# Shaping a nanobody against the spliceosomal protein DIB1

The target, DIB1: MGSAMLQHLPSAWHVDQAILSEETRLVVLRFGSDAEPSCMAMDEQLFRIADLVRNFATIYLVDNKQVPDFNCMYEIYDPCTVMFFWRNKHMQVDFGTGNNNKINFAVGDKAELVDILEVVYRGARKGKGLVVSPKDYSTKWMY

The starting nanobody: EVQLVESGGGLVQAGGSLRLSCVASGITDGLRVMAWYRQPPGNERDWVATIMPRLTVYADSVKGRFTVSRDNAKNTLYLQMNSLEPEDTATYYCWDVSRDIWGQGTLVTVSS

A model of the two together, with the target as the first chain:
């Protein structure tokens, strides 16, 4: 249900335009499939917070099979991957997982997602390319 | 066991001000991410503002006129509404995002 309520980017061109078009907001991309259970769970959380963060973040969904163009480049092989971009730059976040490039684990608390987005946004505005997550996720089960 | 109660709504003339309160009871670890929403008569619930640990954001329609604040000692969230317009008429709700709990709402009516 949440997946149907979020915007999908149907091509590599649309993904590039979404990343390029935002001068003042964080671009949040979920790579995966609406049919994938881990994506369904993530998309429900992203949908519930979309309004809360819309002044500083925008959220898009990307189907990896329909738009395979970024899979090799960003090593998007998990069933559900969330990545952050600021003014055409891929943002890295130290979650404590050993993978600073993406969220590839479940985040069940909406407030935790908002906290992550806030911290990434504030760091990006200060010109940082790597930020530290507000919470340590080293004990999370990876996909 | 956790409850949110909004208050401070009422009838006010255009150009006036109101301050809404949202008191959270049953909370032991404080307020984290909270939001204000409003539901105009006959319409869907609209986002108004979000308060986070280090950032507060507002809908464009209220920016500059509304201010969110909180008193962590009282577990109370406030919405200061200035320069009210008839379009601000709505039932106002607070939402505890972490606990997914909504208040019952308080009605604000702005007349010309």
């Amino acid at each position: 249900m949440g997946s149907a309520m979020l915007q999908h980017l149907p091509s590599a061109w649309h993904v590039d335009q979404a990343i390029l078009s935002e001068e003042t907001r964080l671009v949040v991309l979920r790579f995966g499939s609406d049919a994938e259970p881990s994506c369904m769970a993530m998309d429900e959380q992203l949908f519930r917070i979309a309004d809360l963060v819309r002044n500083f973040a925008t959220i898009y969904l990307v189907d990896n099979k329909q738009v395979p163009d970024f899979n090799c480049m960003y090593e998007i092989y998990d069933p559900c991957t969330v990545m952050f971009f600021w003014r055409n730059k891929h943002m890295q976040v130290d979650f404590g997982t050993g993978n600073n490039n993406k969220i590839n684990f479940a985040v069940g608390d909406k407030a935790e997602l908002v906290d992550i987005l806030e911290v990434v946004y504030r760091g990006a505005r200060k010109g940082k390319g790597l930020v530290v997550s507000p919470k340590d996720y080293s004990t999370k089960w990876m996909y | 066991e956790v409850q949110l109660v909004e208050s401070g709504g009422g009838l006010v003339q255009a150009g006036g001000s109101l301050r809404l309160s949202c008191v959270a009871s049953g909370i032991t670890d404080g307020l984290r991410v909270m939001a204000w929403y409003r539901q105009p008569p006959g319409n869907e619930r609209d986002w108004v503002a979000t308060i986070m640990p280090r950032l507060t954001v507002y809908a464009d329609s209220v920016k500059g006129r509304f201010t969110v604040s909180r008193d962590n000692a009282k577990n109370t969230l406030y919405l200061q509404m200035n320069s009210l317009e008839p379009e601000d008429t709505a039932t106002y709700y607070c939402w505890d995002v972490s606990r997914d709990i909504w208040g019952q709402g308080t009605l604000v009516t702005v007349s010309s």

Nothing here was measured: the structures and the outcomes alike were computed predictions. Residues are numbered sequentially along each chain, without an antibody numbering scheme.

## The site on DIB1

The site comprised two mostly helical stretches of the target, Arg48 to Phe56 and Asp109 to Arg122. Target Leu52 was surrounded by binder Tyr37 and Trp47 from the framework, Thr50 from the CDR2 loop, and Trp95 and Val97 from CDR3. Binder Met52, Leu55 and Val57, all in CDR2, covered target Phe56. Salt bridges joined binder Arg32 to target Asp115 and binder Asp100 to target Arg48.

Each design made one or two swaps in the best sequence so far, called the parent.

## CDR2 and CDR3 around target Leu52 and Phe56

With Val57→Met and Asp100→Glu in place, the binder was predicted to hold the target more loosely. Val57 had rested against target Asn55 and Phe56, while Asp100 had paired with target Arg48 and touched Lys110. Both swaps kept the chemical class but lengthened the side chain, which may have spoiled a close fit. The design could not be placed reliably on the target, and neither swap could be blamed alone. The parent was kept.

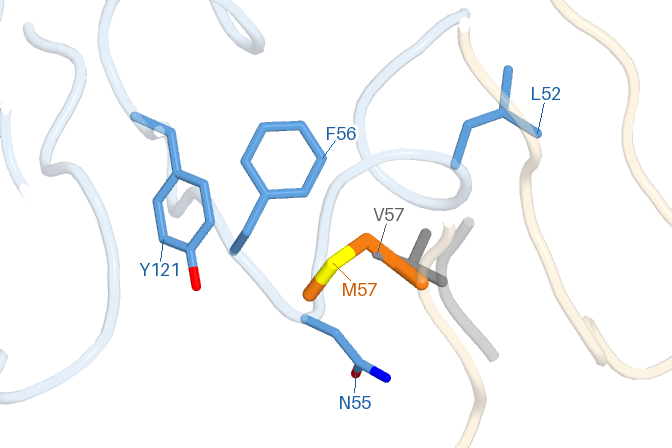
Val57→Met, with the old side chain in gray, the new one in orange, and target Leu52, Asn55, Phe56 and Tyr121 in blue. The close-ups each come from a single predicted structure, whose polar contacts are dashed; some don't hold up in repeat predictions, and the text doesn't count them.

The binder was next modified through Leu55→Phe, and its computed affinity fell. Leu55 had nestled against target Phe56, Glu118 and Tyr121, with a backbone hydrogen bond to Glu118. Aromatic neighbors can welcome another ring, but phenylalanine is larger and flatter than leucine and perhaps did not fit. No dependable pose emerged to test that idea, and Leu55 stayed.

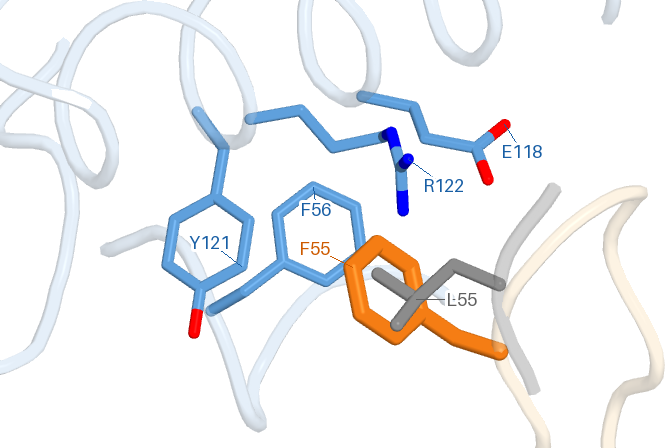
Leu55→Phe beside target Phe56, Glu118, Tyr121 and Arg122.

Modeling suggested that, upon Tyr58→Phe and Val97→Ala, the binder lost affinity. Tyr58 in CDR2 had bonded to target Asn55 through backbone, a link that needs no ring hydroxyl. Val97 had lain against target Leu52 and Lys110, and alanine offers less nonpolar surface. Lost packing was therefore a plausible cause, but the swaps were not separated and the new pose was uncertain. Both were dropped.

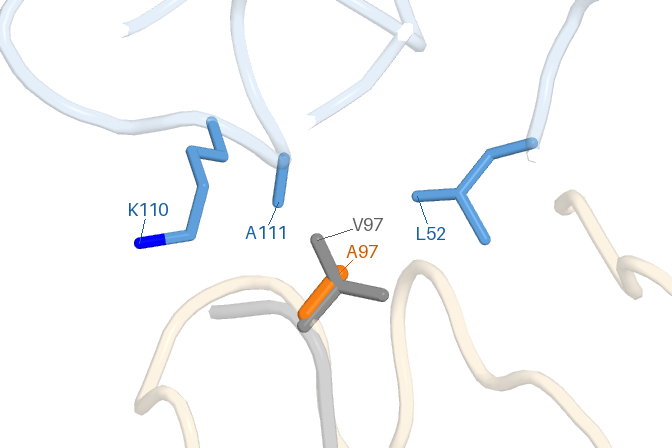
Val97→Ala beside target Leu52, Lys110 and Ala111.

The design with Val97→Pro and Ser98→Phe, modeled with the target, was seemingly a weaker binder. Next to the packing residue Val97, Ser98 had only grazed target Asp109 and Ala111. Proline restricts the backbone and phenylalanine adds bulk, so either might have disturbed CDR3. The new contacts could not be established, and the parent was unchanged.

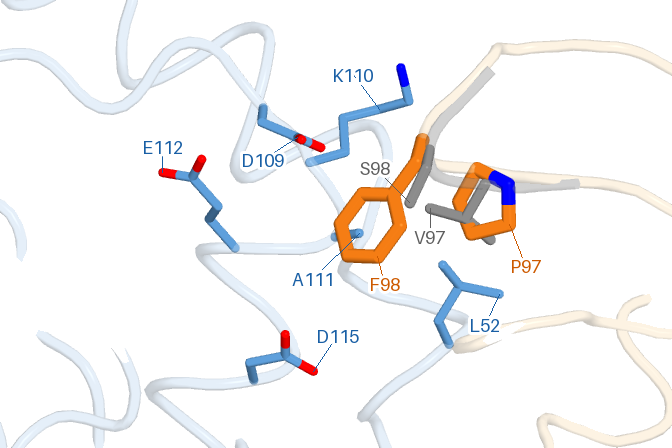
Val97→Pro and Ser98→Phe laid onto the parent's pose, near target Leu52, Asp109, Lys110 and Ala111.

For Thr50→Tyr, predicted affinity fell relative to the parent. Thr50 had touched target Leu52 and hydrogen-bonded to its backbone. Tyrosine also has a hydroxyl, but carries it much farther out on a ring that probably needed more room than was available. The design had no trustworthy pose and was set aside.

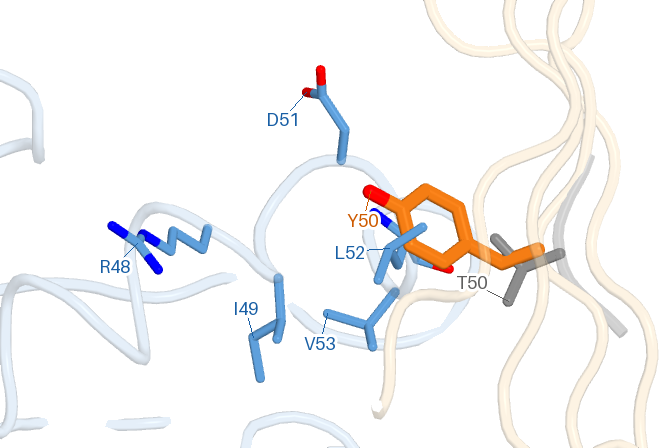
Thr50→Tyr laid onto the parent's pose, near target Arg48, Ile49, Asp51, Leu52 and Val53.

With Thr50→Ser and Val57→Pro in place, the binder was predicted to hold the target far more tightly. The local contacts did not explain this: Ser50 lost the hydrogen bond and only brushed target Leu52, while Pro57 kept target Asn55 but left Phe56. The gains lay elsewhere in CDR2. Binder Met52 reached target Leu52, and binder Arg54 formed a salt bridge with target Asp115 and settled against Glu118. The swaps may thus have acted by reseating the loop. This design became the parent.

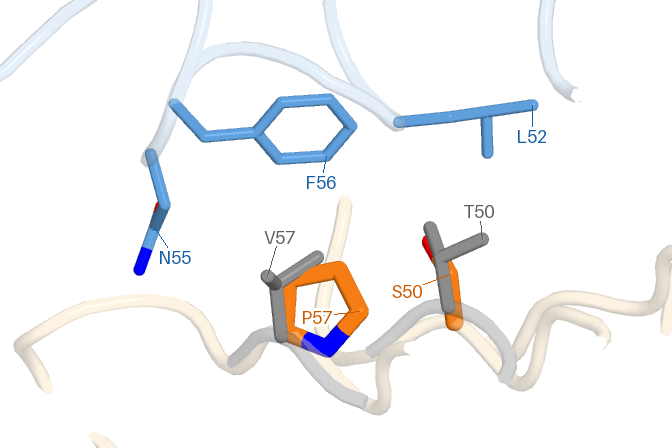
Thr50→Ser and Val57→Pro beside target Leu52, Asn55 and Phe56.

## Packing positions across the three loops

The binder was then modified through Val33→Met and Trp95→Asn, and its computed affinity fell sharply. Val33 in CDR1 had fitted against target Ala111 and Val114, and Trp95 had covered target Arg48 and Leu52. Small, polar asparagine cannot supply the broad face of an indole ring, and methionine may have crowded the valine site. Either could have contributed, and the model gave no clear placement. Neither swap was kept.

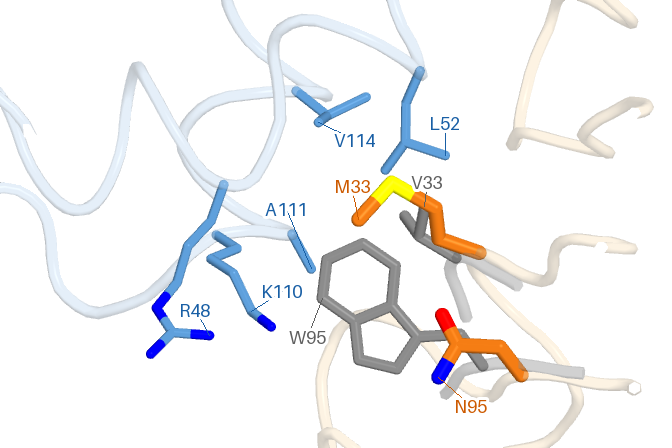
Val33→Met and Trp95→Asn among target Arg48, Leu52, Lys110, Ala111 and Val114.

Modeling suggested that, upon Leu55→Ser and Asp100→Thr, the binder lost a great deal of affinity. In the parent, Leu55 touched target Phe56, Glu118, Tyr121 and Arg122, and Asp100 paired with target Arg48. The design gave up hydrophobic bulk at one position and negative charge at the other, and both losses may have mattered. It found no convincing pose and was discarded.

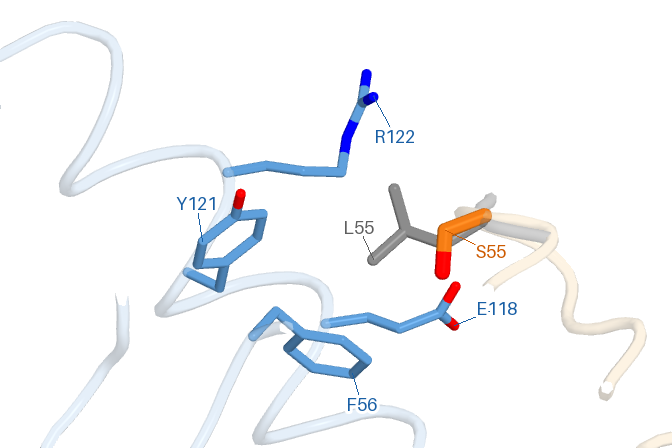
Leu55→Ser laid onto the parent's pose, near target Phe56, Glu118, Tyr121 and Arg122.

The Val97→Ile design, modeled in the complex, appeared to be a weaker binder. Isoleucine kept valine's contacts with target Leu52 and Lys110 and added Ile49, while binder Ala35 came against target Leu52. These contacts did not account for the decline, a reminder that touching more of the target need not improve a design. Val97 was retained.

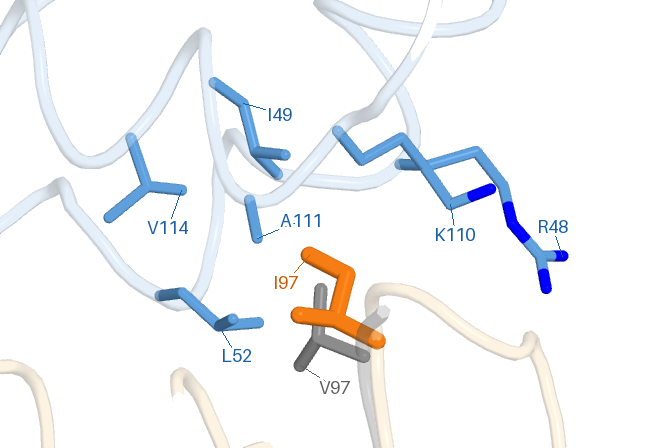
Val97→Ile among target Arg48, Ile49, Leu52, Lys110, Ala111 and Val114.

For Pro57→Val, predicted affinity fell far below that of the parent. Pro57 had rested on target Asn55, whereas the valine design could not be positioned with confidence. This reversal left Thr50→Ser as the only difference from the start, so serine alone did not deliver the earlier gain. Proline, which was kept, perhaps allowed a loop shape that β-branched valine disfavored.

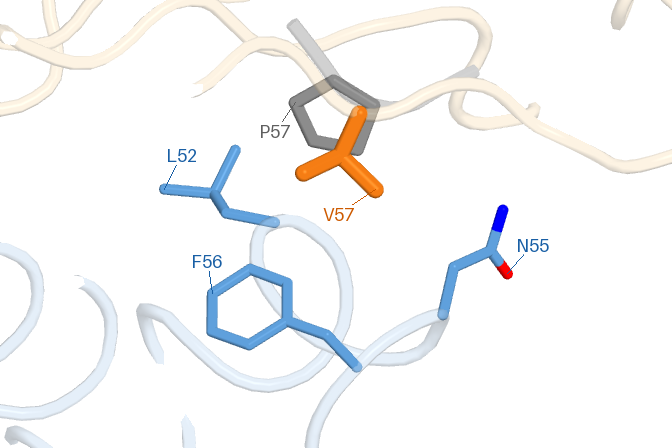
Pro57→Val beside target Leu52, Asn55 and Phe56.

## Along the target helix bearing Asp115 and Glu118

The binder was modified through Arg54→Tyr and Pro57→Glu, and its computed affinity rose. Binder Arg54 had formed salt bridges with target Asp115 and Glu118, but also sat close to the like charge of target Arg122. Tyr54 kept the backbone hydrogen bond to Glu118 and lay against Glu118 and Arg122 without that repulsion.

Meanwhile, binder Glu57 hydrogen-bonded to target Asn55 and touched both it and Phe56. Binder Ser50 gained a bond to the backbone of target Leu52, although binder Met52 withdrew from that leucine. Relief of repulsion and new hydrogen bonding may both have helped, and the swaps passed together into the new parent.

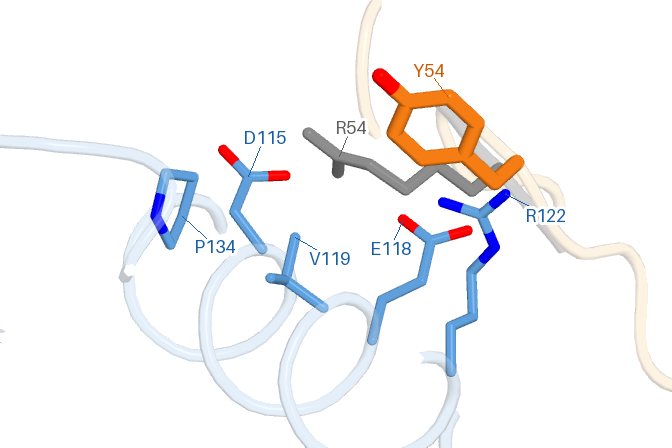
Binder Arg54→Tyr beside target Asp115, Glu118, Val119 and Arg122.

Modeling suggested that, upon Met52→Ile and Ser98→Met, the binder suffered a large loss of affinity. Met52 had spanned target Phe56 and Val114, while Ser98 had scarcely met target Asp109 and Ala111. Branched isoleucine may have lacked methionine's flexible reach, or the larger residue at 98 may have upset CDR3. No reliable pose distinguished these possibilities, and the parent stood.

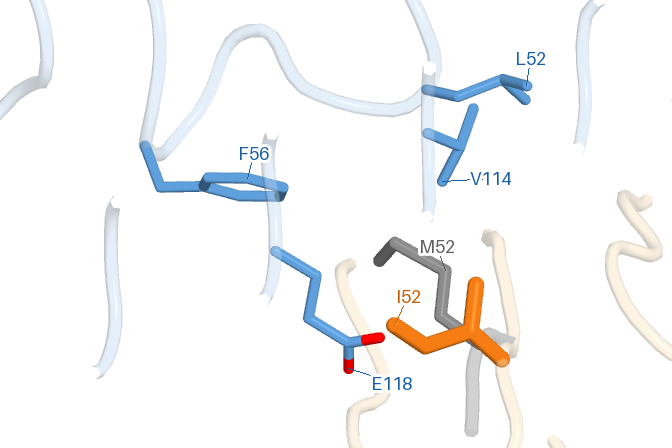
Met52→Ile laid onto the parent's pose, near target Leu52, Phe56, Val114 and Glu118.

The Pro53→Glu design, modeled with the target, was seemingly a stronger binder. Pro53 in CDR2 had made only glancing contact with target Asp115 and Glu118, whereas Glu53 formed a backbone hydrogen bond to Glu118. An acidic side chain is an unlikely partner for two other acids, so the benefit probably came from the main chain: replacing proline supplies an amide hydrogen that can be donated. This design became the parent.

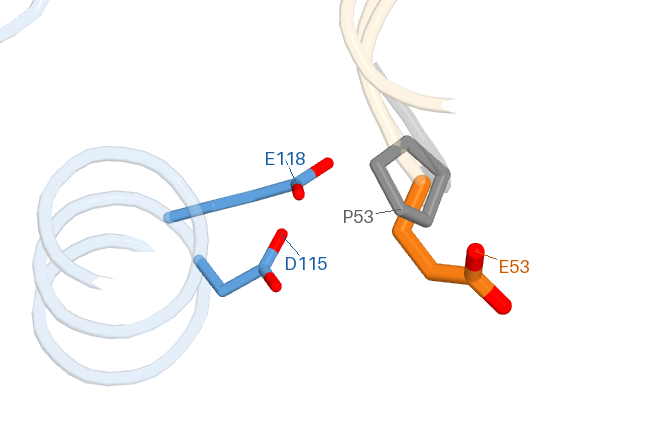
Pro53→Glu beside target Asp115 and Glu118.

For Tyr54→Ser with Ser98→Asn, predicted affinity dropped steeply relative to the parent. Tyr54 had engaged target Glu118 and Arg122, but Ser54 made no lasting contact. Asn98, unlike the nearly free serine before it, hydrogen-bonded to target Asp115 and Glu118, and the binder sat differently. Its Arg32 and Val33 moved onto target Glu118, while its Val33, Ala35 and Trp47 lost target Ala111, Leu52 and Arg54, respectively. The new polar bonds apparently did not repay the lost packing, and both swaps were rejected.

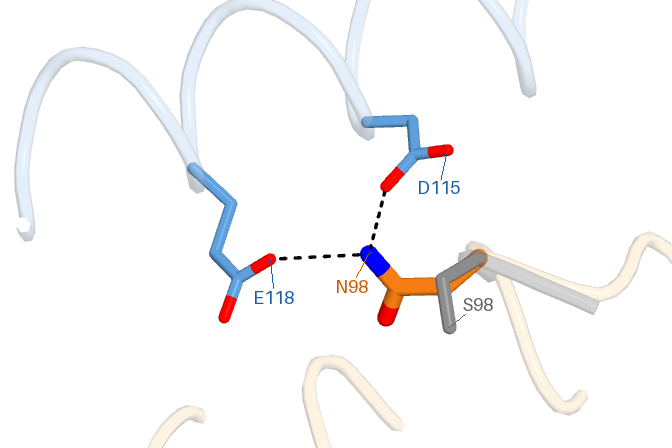
Ser98→Asn near target Asp115 and Glu118, with the parent laid onto the new pose.

With Glu53→Arg in place, the binder was predicted to hold the target about as before. Arg53 kept the backbone bond to target Glu118 and added a salt bridge to Asp115. Among other adjustments, binder Arg32 paired with target Asp109 and binder Leu55 lost its packing against target Glu118. That a charge reversal mattered so little supported the inference that position 53 worked mainly through its backbone. The parent kept Glu53.

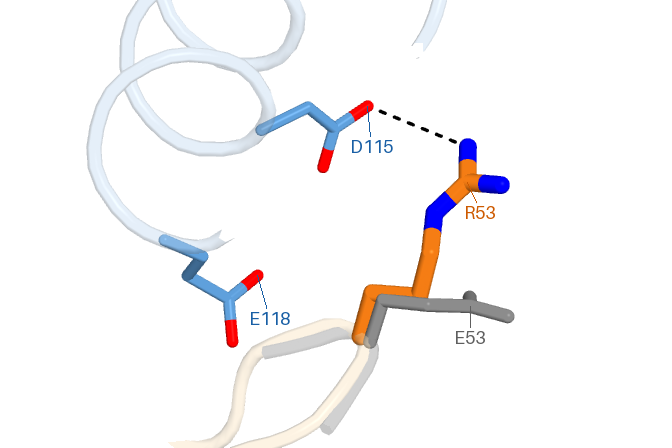
Glu53→Arg beside target Asp115 and Glu118.

The binder was modified through Val33→Tyr, and its computed affinity fell greatly. Tyrosine preserved valine's contacts with target Ala111 and Val114, and also touched and hydrogen-bonded to Asp115. However, binder Ala35, Tyr37 and Trp47 all lost contact with target Leu52. The large ring seemed to have propped that hydrophobic cluster away from the target, and Val33 was kept.

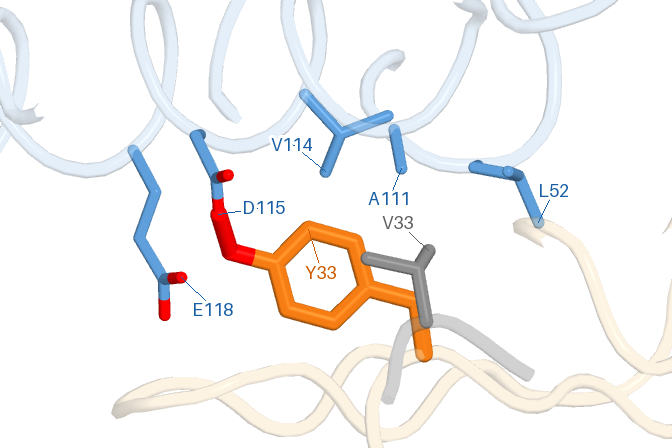
Val33→Tyr among target Leu52, Ala111, Val114, Asp115 and Glu118.

## The interface as a whole

The best design overall: EVQLVESGGGLVQAGGSLRLSCVASGITDGLRVMAWYRQPPGNERDWVASIMEYLTEYADSVKGRFTVSRDNAKNTLYLQMNSLEPEDTATYYCWDVSRDIWGQGTLVTVSS

It differed from the start by Thr50→Ser, Pro53→Glu, Arg54→Tyr and Val57→Glu, the last by way of proline. All lay in CDR2. Its interface was modeled with confidence, and its predicted binding was far better than that of the starting nanobody.

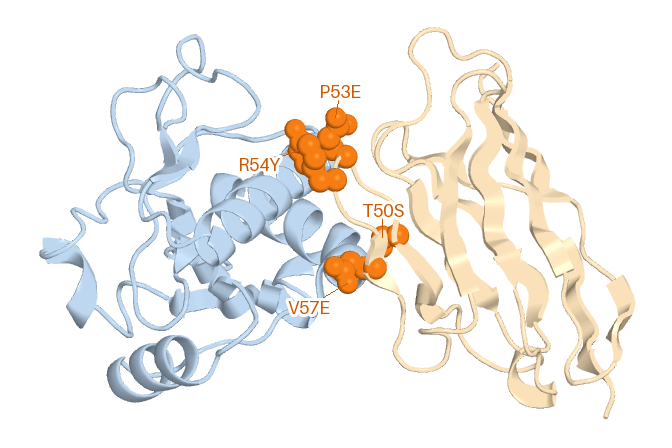
The final complex, with the target in pale blue, the binder in pale orange, and side chains that differ from the start as orange spheres.

The predictions favored a binder that enclosed target Leu52 with Ala35, Tyr37, Trp47, Trp95 and Val97, alongside a small hydroxyl side chain at 50. They favored flexible Met52 and aliphatic Leu55 over target Phe56, and compact Val33 against target Ala111 and Val114. Complementary charges persisted in the best design, with binder Arg32 meeting target Asp115 and binder Asp100 meeting target Arg48 and Lys110, though neither was tested alone.

In CDR2, the predictions favored a residue at 53 whose backbone could bond to target Glu118, with either charge tolerated. They also preferred, as a pair, a neutral aromatic at 54 beside target Arg122 and a glutamate at 57 bonding to target Asn55. They disfavored larger side chains at binder positions 33, 50, 55 and 97, and valine at 57 alongside Ser50. Every design that replaced Ser98 also fared worse, though always with a second swap. Above all, the predictions argued against gaining a hydrogen bond at the cost of the packing around target Leu52.